Student: What surface does this nanobody cover on its target, a Flavobacteriales ribonuclease P protein component?

Target: MSPTFRKNERLTAPQVMEKLFSEGQSVKQYPFRLHWYSGPEVTQPFQVALSVPKRKVNRAVRRNRIKRKMREAYRLHKEEWLGQVQEPTAAMIVYLDSEDRPLEELERKICVLFEAFLQQQAEREK

Starting nanobody: EVQLVESGGGLVQAGGSLRLSCVASGITVSNVPLAWYRQPPGNERDWVATIGKKSRFYADSVKGRFTVSRDNAKNTLYLQMNSLEPEDTATYYCWDEFRKIWGQGTLVTVSS

Predicted complex (target, then binder):
């Protein structure tokens, strides 16, 4: 059974995104930074947005290719850690590099990123 | 303090096998993504393998020959290296992905 990445798992609400950047926390595992927020406005168990900034990757075709790989990496591995999320969370994963990277490398790095997020969230709740 | 101590390196003939160990203290190996890197003589450190909670990743050059694993009771990370080639000659390092801490390294020499 293939993992999915449905519409309700995607972070799109502008008010939550605003809170994410004004009140959220972050973890960094190069080439990614993950911003996250768990306030009362967050109603879904976990929602994520993926960002490849124009200033880092200036060609749109390349940005879209990287974003597709990030989506795939997330989709393939999210089941390994989603059950450990302590409270409803909105997140954004930002690509920090200018170079395109192989999918397998992005899969490895996204898994390390999410384990770092889970550790940070658990430490905050103490 | 967090320490990573590698062992198990040595001289081995091509086609042979070695098992490297990385004993951790100050962390619990089941809670932290850990990796193996290697530094061939005169070269930069290259990624070899990463072990996460449920996932294991390998560099293309070692897939099918190397296996990363851990023993939670001994707080130890392992790298099983089979079908060794002279190109595998390197100092092998254990790496804590969260704390960015290296072990001291263990030398593997593969002779033809």
């Amino acid at each position: 059974m293939s993992p999915t990445f449905r519409k309700n798992e995607r972070l799109t609400a502008p008010q939550v995104m605003e809170k994410l950047f004004s009140e959220g926390q972050s973890v960094k595992q190069y080439p990614f930074r993950l911003h996250w927020y768990s306030g009362p406005e967050v109603t879904q168990p976990f929602q994520v947005a993926l960002s490849v900034p124009k200033r880092k990757v200036n060609r749109a075709v390349r940005r879209n290719r990287i974003k597709r790989k990030m989506r795939e990496a997330y989709r393939l591995h999210k089941e390994e850690w989603l059950g450990q999320v302590q409270e409803p969370t909105a997140a954004m994963i930002v690509y920090l590099d200018s170079e395109d990277r192989p999918l397998e490398e992005l899969e490895r790095k996204i898994c390390v990123l999410f384990e770092a997020f889970l550790q940070q969230q658990a430490e905050r709740e103490k | 303090e967090v320490q990573l101590v590698e062992s198990g390196g040595g001289l081995v003939q091509a086609g042979g096998s070695l098992r490297l160990s990385c004993v951790a203290s100050g962390i619990t190996v089941s809670n932290v993504p850990l990796a193996w890197y290697r530094q061939p003589p005169g070269n930069e450190r290259d990624w070899v393998a990463t072990i996460g909670k449920k996932s294991r990743f390998y560099a293309d050059s070692v897939k099918g020959r190397f296996t990363v694993s851990r023993d939670n009771a001994k707080n130890t990370l392992y790298l099983q290296m089979n079908s060794l080639e002279p190109e595998d000659t390197a100092t092998y390092y254990c790496w804590d992905e969260f704390r960015k801490i290296w072990g001291q390294g263990t030398l593997v020499t593969v002779s033809s």

Tutor: A mostly helical one. One stretch carries target H77, E80 and W81, and another runs from E104 to Q119, mixing charged side chains with C111, V112 and A116. Numbering is sequential along each chain, without an antibody scheme. All structures and binding outcomes here are computed, and none has been measured.

Student: The first trial is F98Q, in CDR3. The binder's phenylalanine rests against target E115, A116 and Q119.

Tutor: The predicted loss is large, with no reliable docking. Polar glutamine probably cannot replace the ring's broad nonpolar face. The starting design remains the baseline.

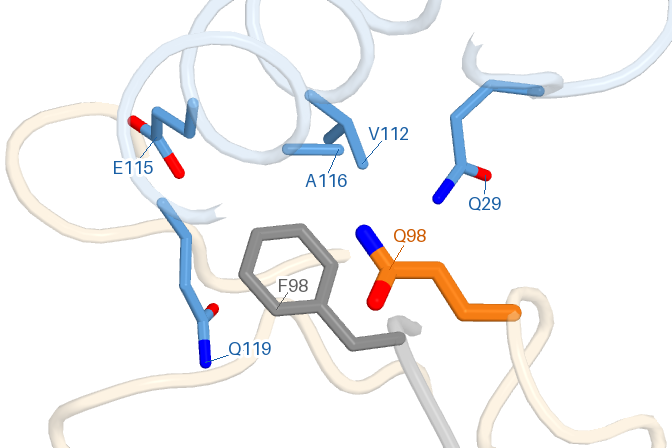
F98Q near target V112, E115, A116 and Q119, with the old side chain gray, the new one orange and the target's residues blue. The close-ups each come from a single predicted structure, whose polar contacts are dashed; the discussion ignores those that don't recur across predictions.

Student: What about P33A in CDR1, where proline touches target V112 and E115?

Tutor: It is predicted to boost binding and becomes the baseline. Alanine meets target W81 and makes a backbone hydrogen bond to E115, while binder K53 moves toward target E80. Removing proline's ring frees a backbone NH, which may explain the new bond.

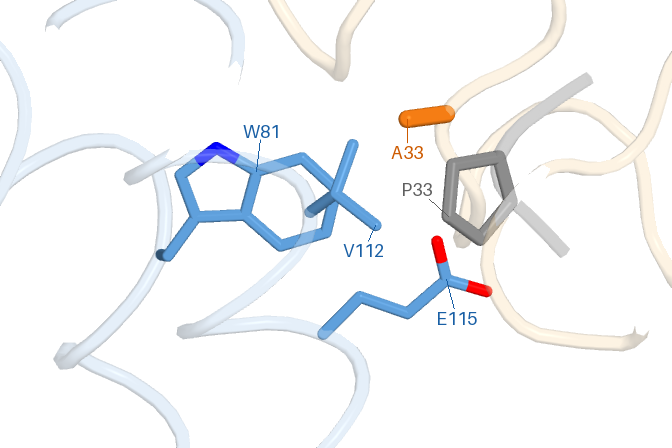
P33A with target W81, V112 and E115.

Student: And N31S? That asparagine only grazes target W81 and E115.

Tutor: Predicted binding is essentially unchanged, so N31 stays. Serine still brushes W81, and neither side chain seems to contribute much.

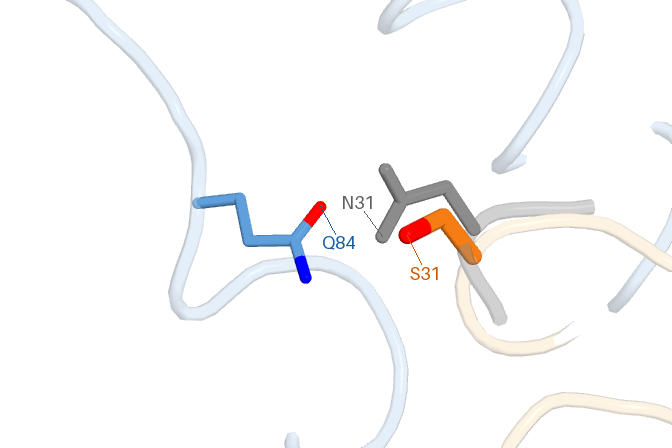
N31S with target Q84.

Student: F57I changes a CDR2 ring that contacts target H77, E104, E107, R108 and C111.

Tutor: It is expected to reduce affinity sharply, and no dependable complex emerges. Isoleucine is hydrophobic too, but likely lacks the flat surface to span those residues.

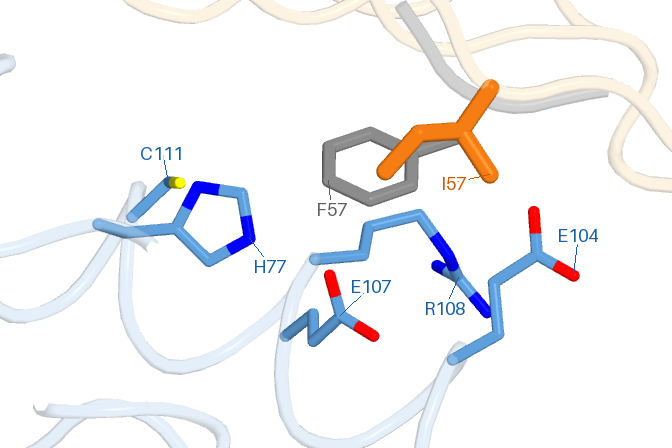
F57I overlaid on the earlier pose, with target H77, E104, E107, R108 and C111.

Student: How does K53R fare? This CDR2 lysine lies against target E80 and W81, with a backbone hydrogen bond to E80 and another hydrogen bond to Q84.

Tutor: The variant is predicted to bind more tightly, so the baseline is now P33A+K53R. Arginine touches Q84 and gains a salt bridge and backbone hydrogen bond to E115. Binder A33 shifts from target W81 to V112, and binder N31 and V32 reach target Q119. Arginine's longer reach and broad charged tip plausibly suit this acidic neighborhood.

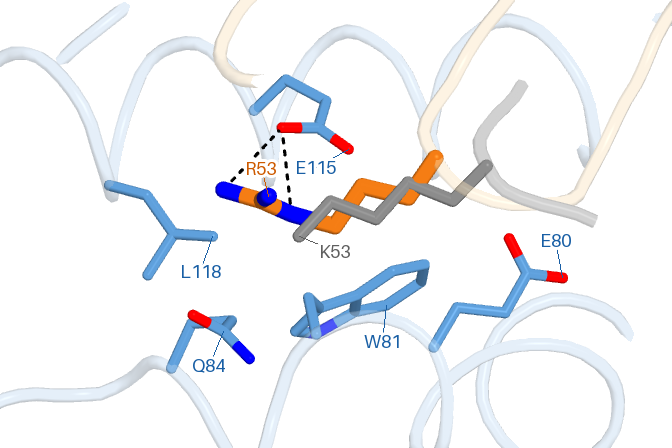
K53R with target E80, W81, Q84, E115 and L118.

Student: Then F98K, with the ring now against target A116, Q119 and E123?

Tutor: The modelled interface deteriorates badly, leaving no trustworthy pose. Lysine could in principle pair with E123, but as with glutamine, the missing ring seems to matter more.

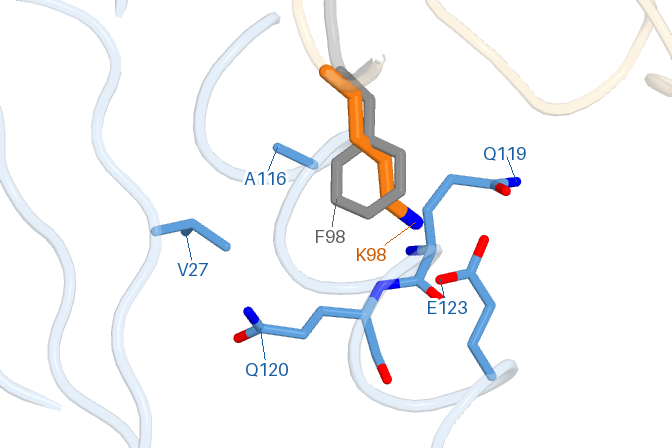
F98K overlaid on the earlier pose, with target V27, A116, Q119, Q120 and E123.

Student: K54M removes a positive charge from a side chain lying against target E80.

Tutor: Expected affinity holds about level, and K54 stays. Methionine touches E80 too, though binder N31 loses its backbone bond to target Q119. The charge appears dispensable when a long side chain remains.

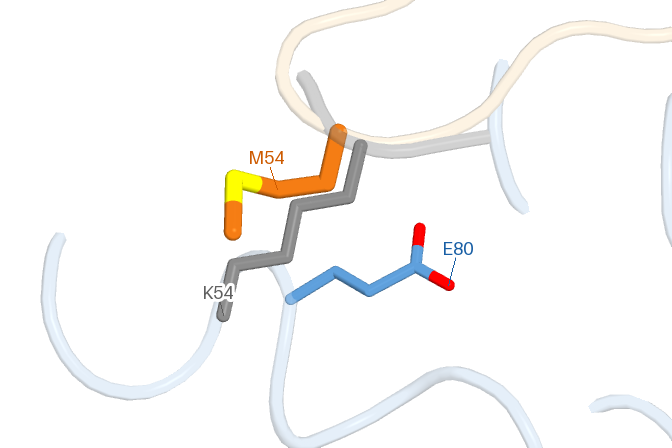
K54M with target E80.

Student: What happens with T50M, where the CDR2 threonine touches target R108?

Tutor: It is expected to enhance affinity, making P33A+T50M+K53R the baseline. Methionine also lies against R108, perhaps covering its aliphatic stem better. The neighbors shift as well: binder A33 regains target W81 and its E115 backbone bond, V32 trades target Q119 for E115, and R53 now sits against target E80 and W81.

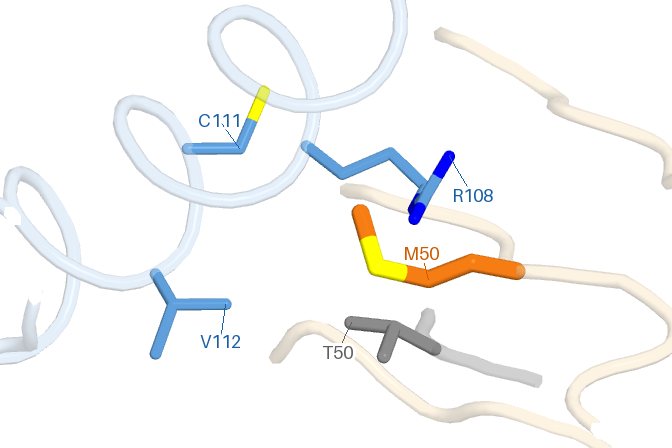
T50M with target R108, C111 and V112.

Student: R99E reverses a CDR3 charge that forms a salt bridge with target E115.

Tutor: That is predicted to diminish binding greatly, with no credible docking. An attraction probably becomes a repulsion, especially as binder D96 already places an acid near E115.

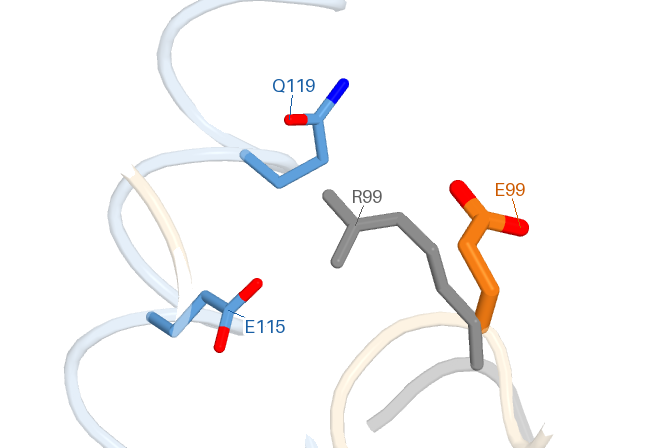
R99E overlaid on the earlier pose, with target E115 and Q119.

Student: And K54N? The lysine now has both packing and a backbone hydrogen bond with target E80.

Tutor: There is a large predicted loss. Asparagine still touches E80, but binder positions 53, 54 and 55 all lose their backbone bonds to it. Since uncharged methionine is tolerated on the previous baseline, the likelier cause is a shorter, polar side chain unsettling the loop.

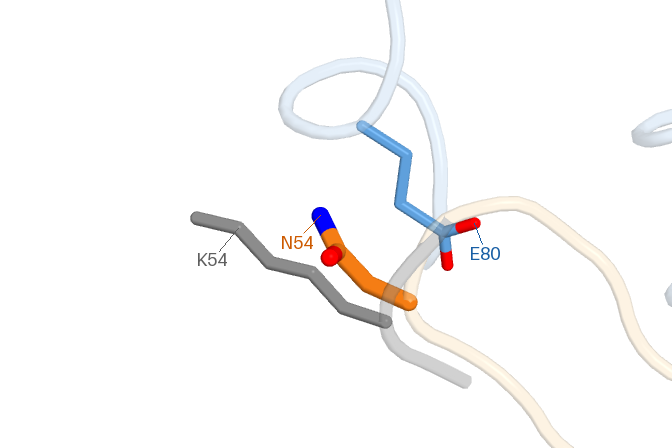
K54N with target E80.

Student: V32Y puts a large aromatic in CDR1, where valine touches target E115.

Tutor: It is predicted to bind far more weakly. Tyrosine packs against target Q119 and hydrogen bonds to it, but binder A33 loses its hold on target W81 and E115. The added bulk may displace the loop at a cost the new bond cannot repay.

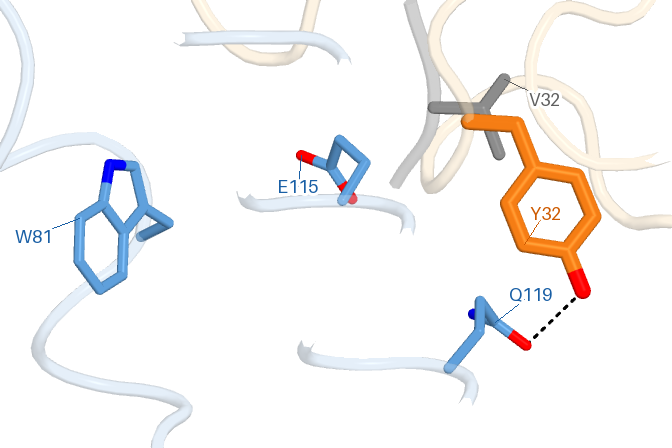
V32Y with target W81, E115 and Q119.

Student: How about R99S, a neutral residue in place of the arginine paired with target E115?

Tutor: Expected affinity falls steeply, and the binder finds no convincing position. Serine brings no repulsion, so losing the arginine and its salt bridge seems damaging enough.

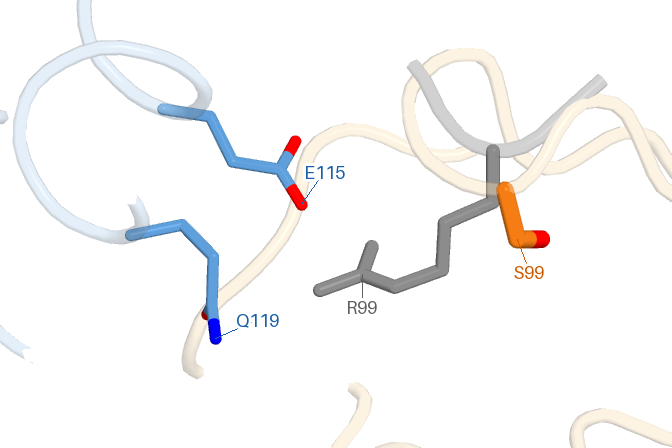
R99S overlaid on the earlier pose, with target E115 and Q119.

Student: What does M50F do, replacing the methionine against target R108?

Tutor: The modelled interface deteriorates severely. Phenylalanine reaches C111 and V112 as well as R108, yet binder V32 loses target E115, and A33 loses both W81 and E115. A rigid ring may wedge the surfaces apart where methionine can bend to fit.

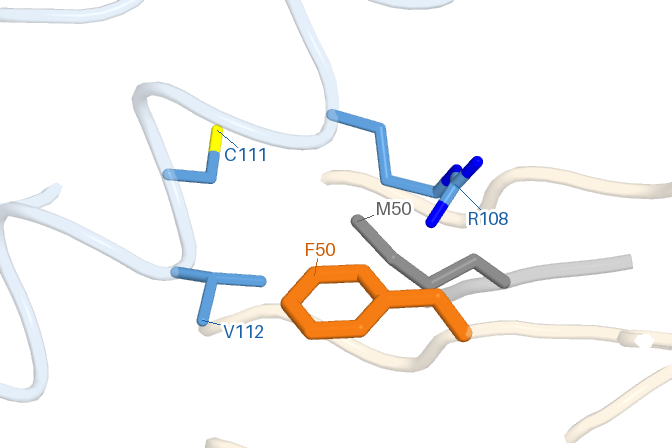
M50F with target R108, C111 and V112.

Student: Consider F57L, with the ring against target H77, E107, R108 and C111.

Tutor: The predicted loss is large, and the pose cannot be trusted. Leucine branches differently from isoleucine yet fares similarly, suggesting that this site needs aromatic shape as well as hydrophobicity.

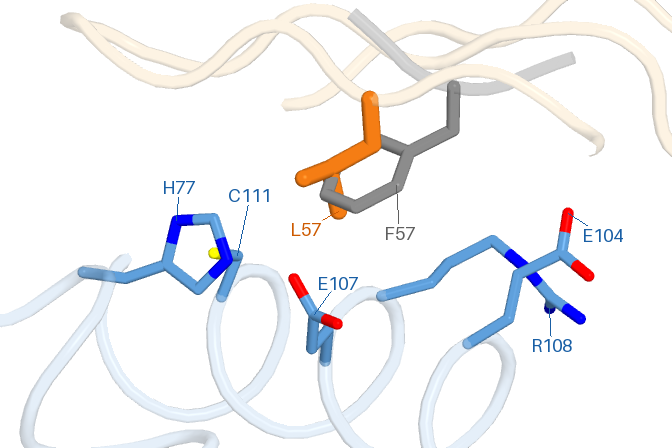
F57L overlaid on the earlier pose, with target H77, E104, E107, R108 and C111.

Student: And A33H? Alanine touches target W81 and has its backbone bond to E115.

Tutor: It is predicted to diminish binding substantially. Histidine keeps that bond, adds another to E115 and contacts C111 and V112. However, binder R53 leaves target W81, and S55 loses its bond to H77 and its backbone bond to E80. The larger side chain probably pushes CDR2 out of place.

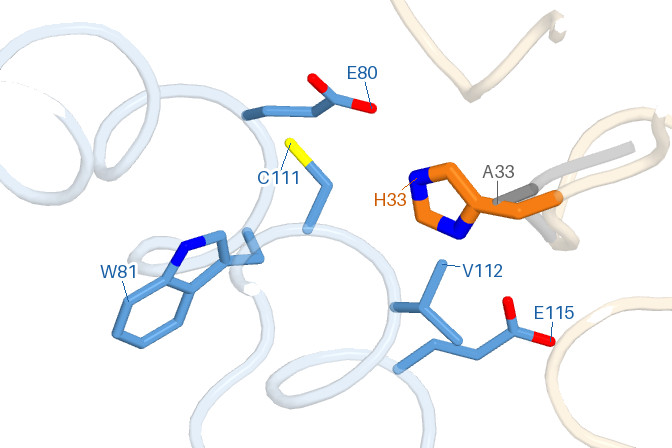
A33H with target E80, W81, C111, V112 and E115.

Student: A33P swaps that same alanine for the original proline, now alongside M50 and R53.

Tutor: This is predicted to bind much more weakly. Proline returns to target V112 and E115 without the backbone bond, and binder R53 leaves target W81. Together with histidine, this suggests position 33 needs both small size and a free backbone NH.

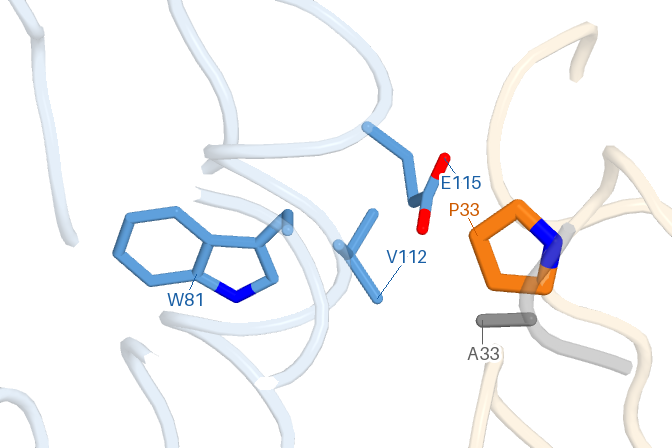
A33P with target W81, V112 and E115.

Student: What of R53T? Arginine lies against target E80 and W81, with a backbone bond to E80.

Tutor: It is expected to reduce affinity considerably. Threonine hydrogen bonds to E115 instead, while binder A33 loses target W81 and K54 loses its backbone bond to E80. Threonine is probably too short to cover the same surface, and it brings no charge to complement the acids.

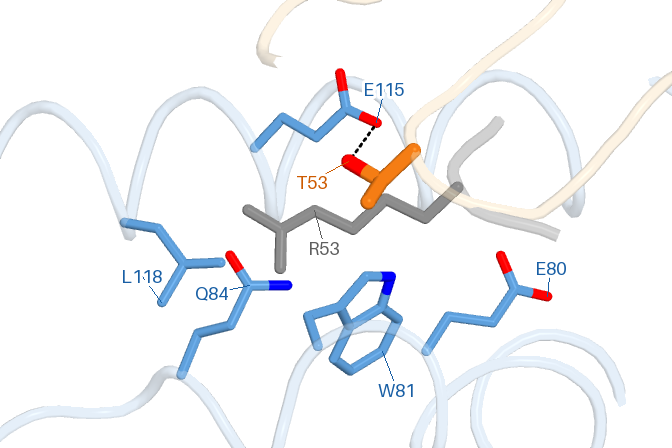
R53T with target E80, W81, Q84, E115 and L118.

Student: And K100G in CDR3, where lysine scarcely reaches target Q29?

Tutor: It brings a large predicted loss, with no reliable complex. So faint a contact does not explain that. Glycine might loosen the loop that presents binder F98 and R99.

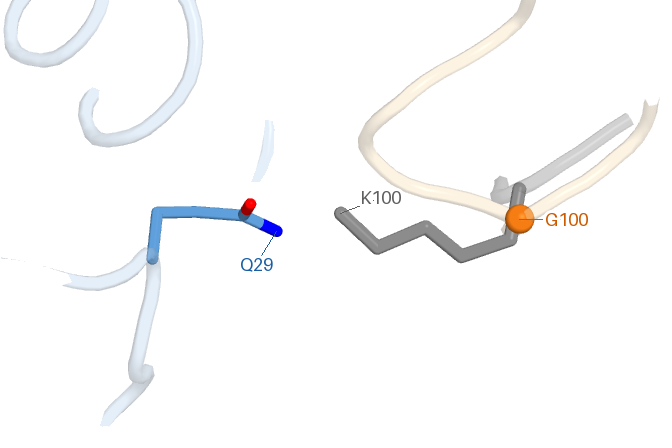
K100G with target Q29.

Student: Which design comes out best overall?

Tutor: P33A+T50M+K53R, which has a confidently modelled interface and is predicted to bind far more tightly than the start.

Final nanobody: EVQLVESGGGLVQAGGSLRLSCVASGITVSNVALAWYRQPPGNERDWVAMIGRKSRFYADSVKGRFTVSRDNAKNTLYLQMNSLEPEDTATYYCWDEFRKIWGQGTLVTVSS

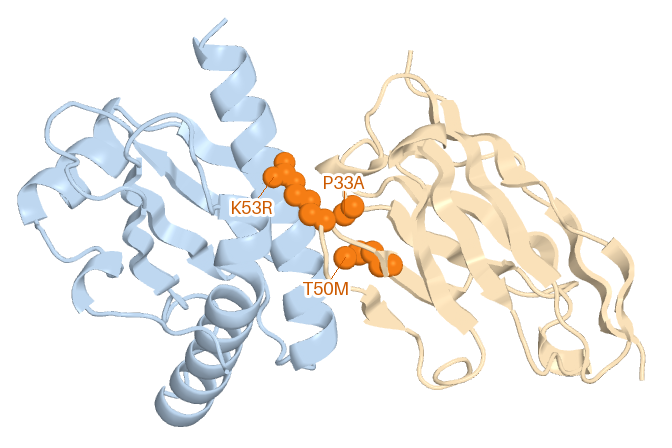
The whole final complex, with the target pale blue, the binder pale orange and the side chains that differ from the start as orange spheres.

Student: So what does this target want from a binder?

Tutor: The predictions favor two aromatic anchors: binder F57 across target H77, E107, R108 and C111, and F98 across E115, A116 and Q119. They favor arginine at 99 to pair with target E115, and at 53 beside E80 and W81. Position 54 seems to need length more than charge, helping CDR2 keep its backbone bonds to E80. Flexible methionine at 50 suits target R108, and small alanine at 33 suits W81 while leaving the backbone free for E115.

They disfavor giving up either ring or R99, adding bulky rings at 32, 33 or 50, and placing proline at 33, short polar residues at 53 or 54, or glycine at 100. Extra contacts at one position are a poor trade in these models when they cost the neighboring loops their hold on target E80, W81 and E115.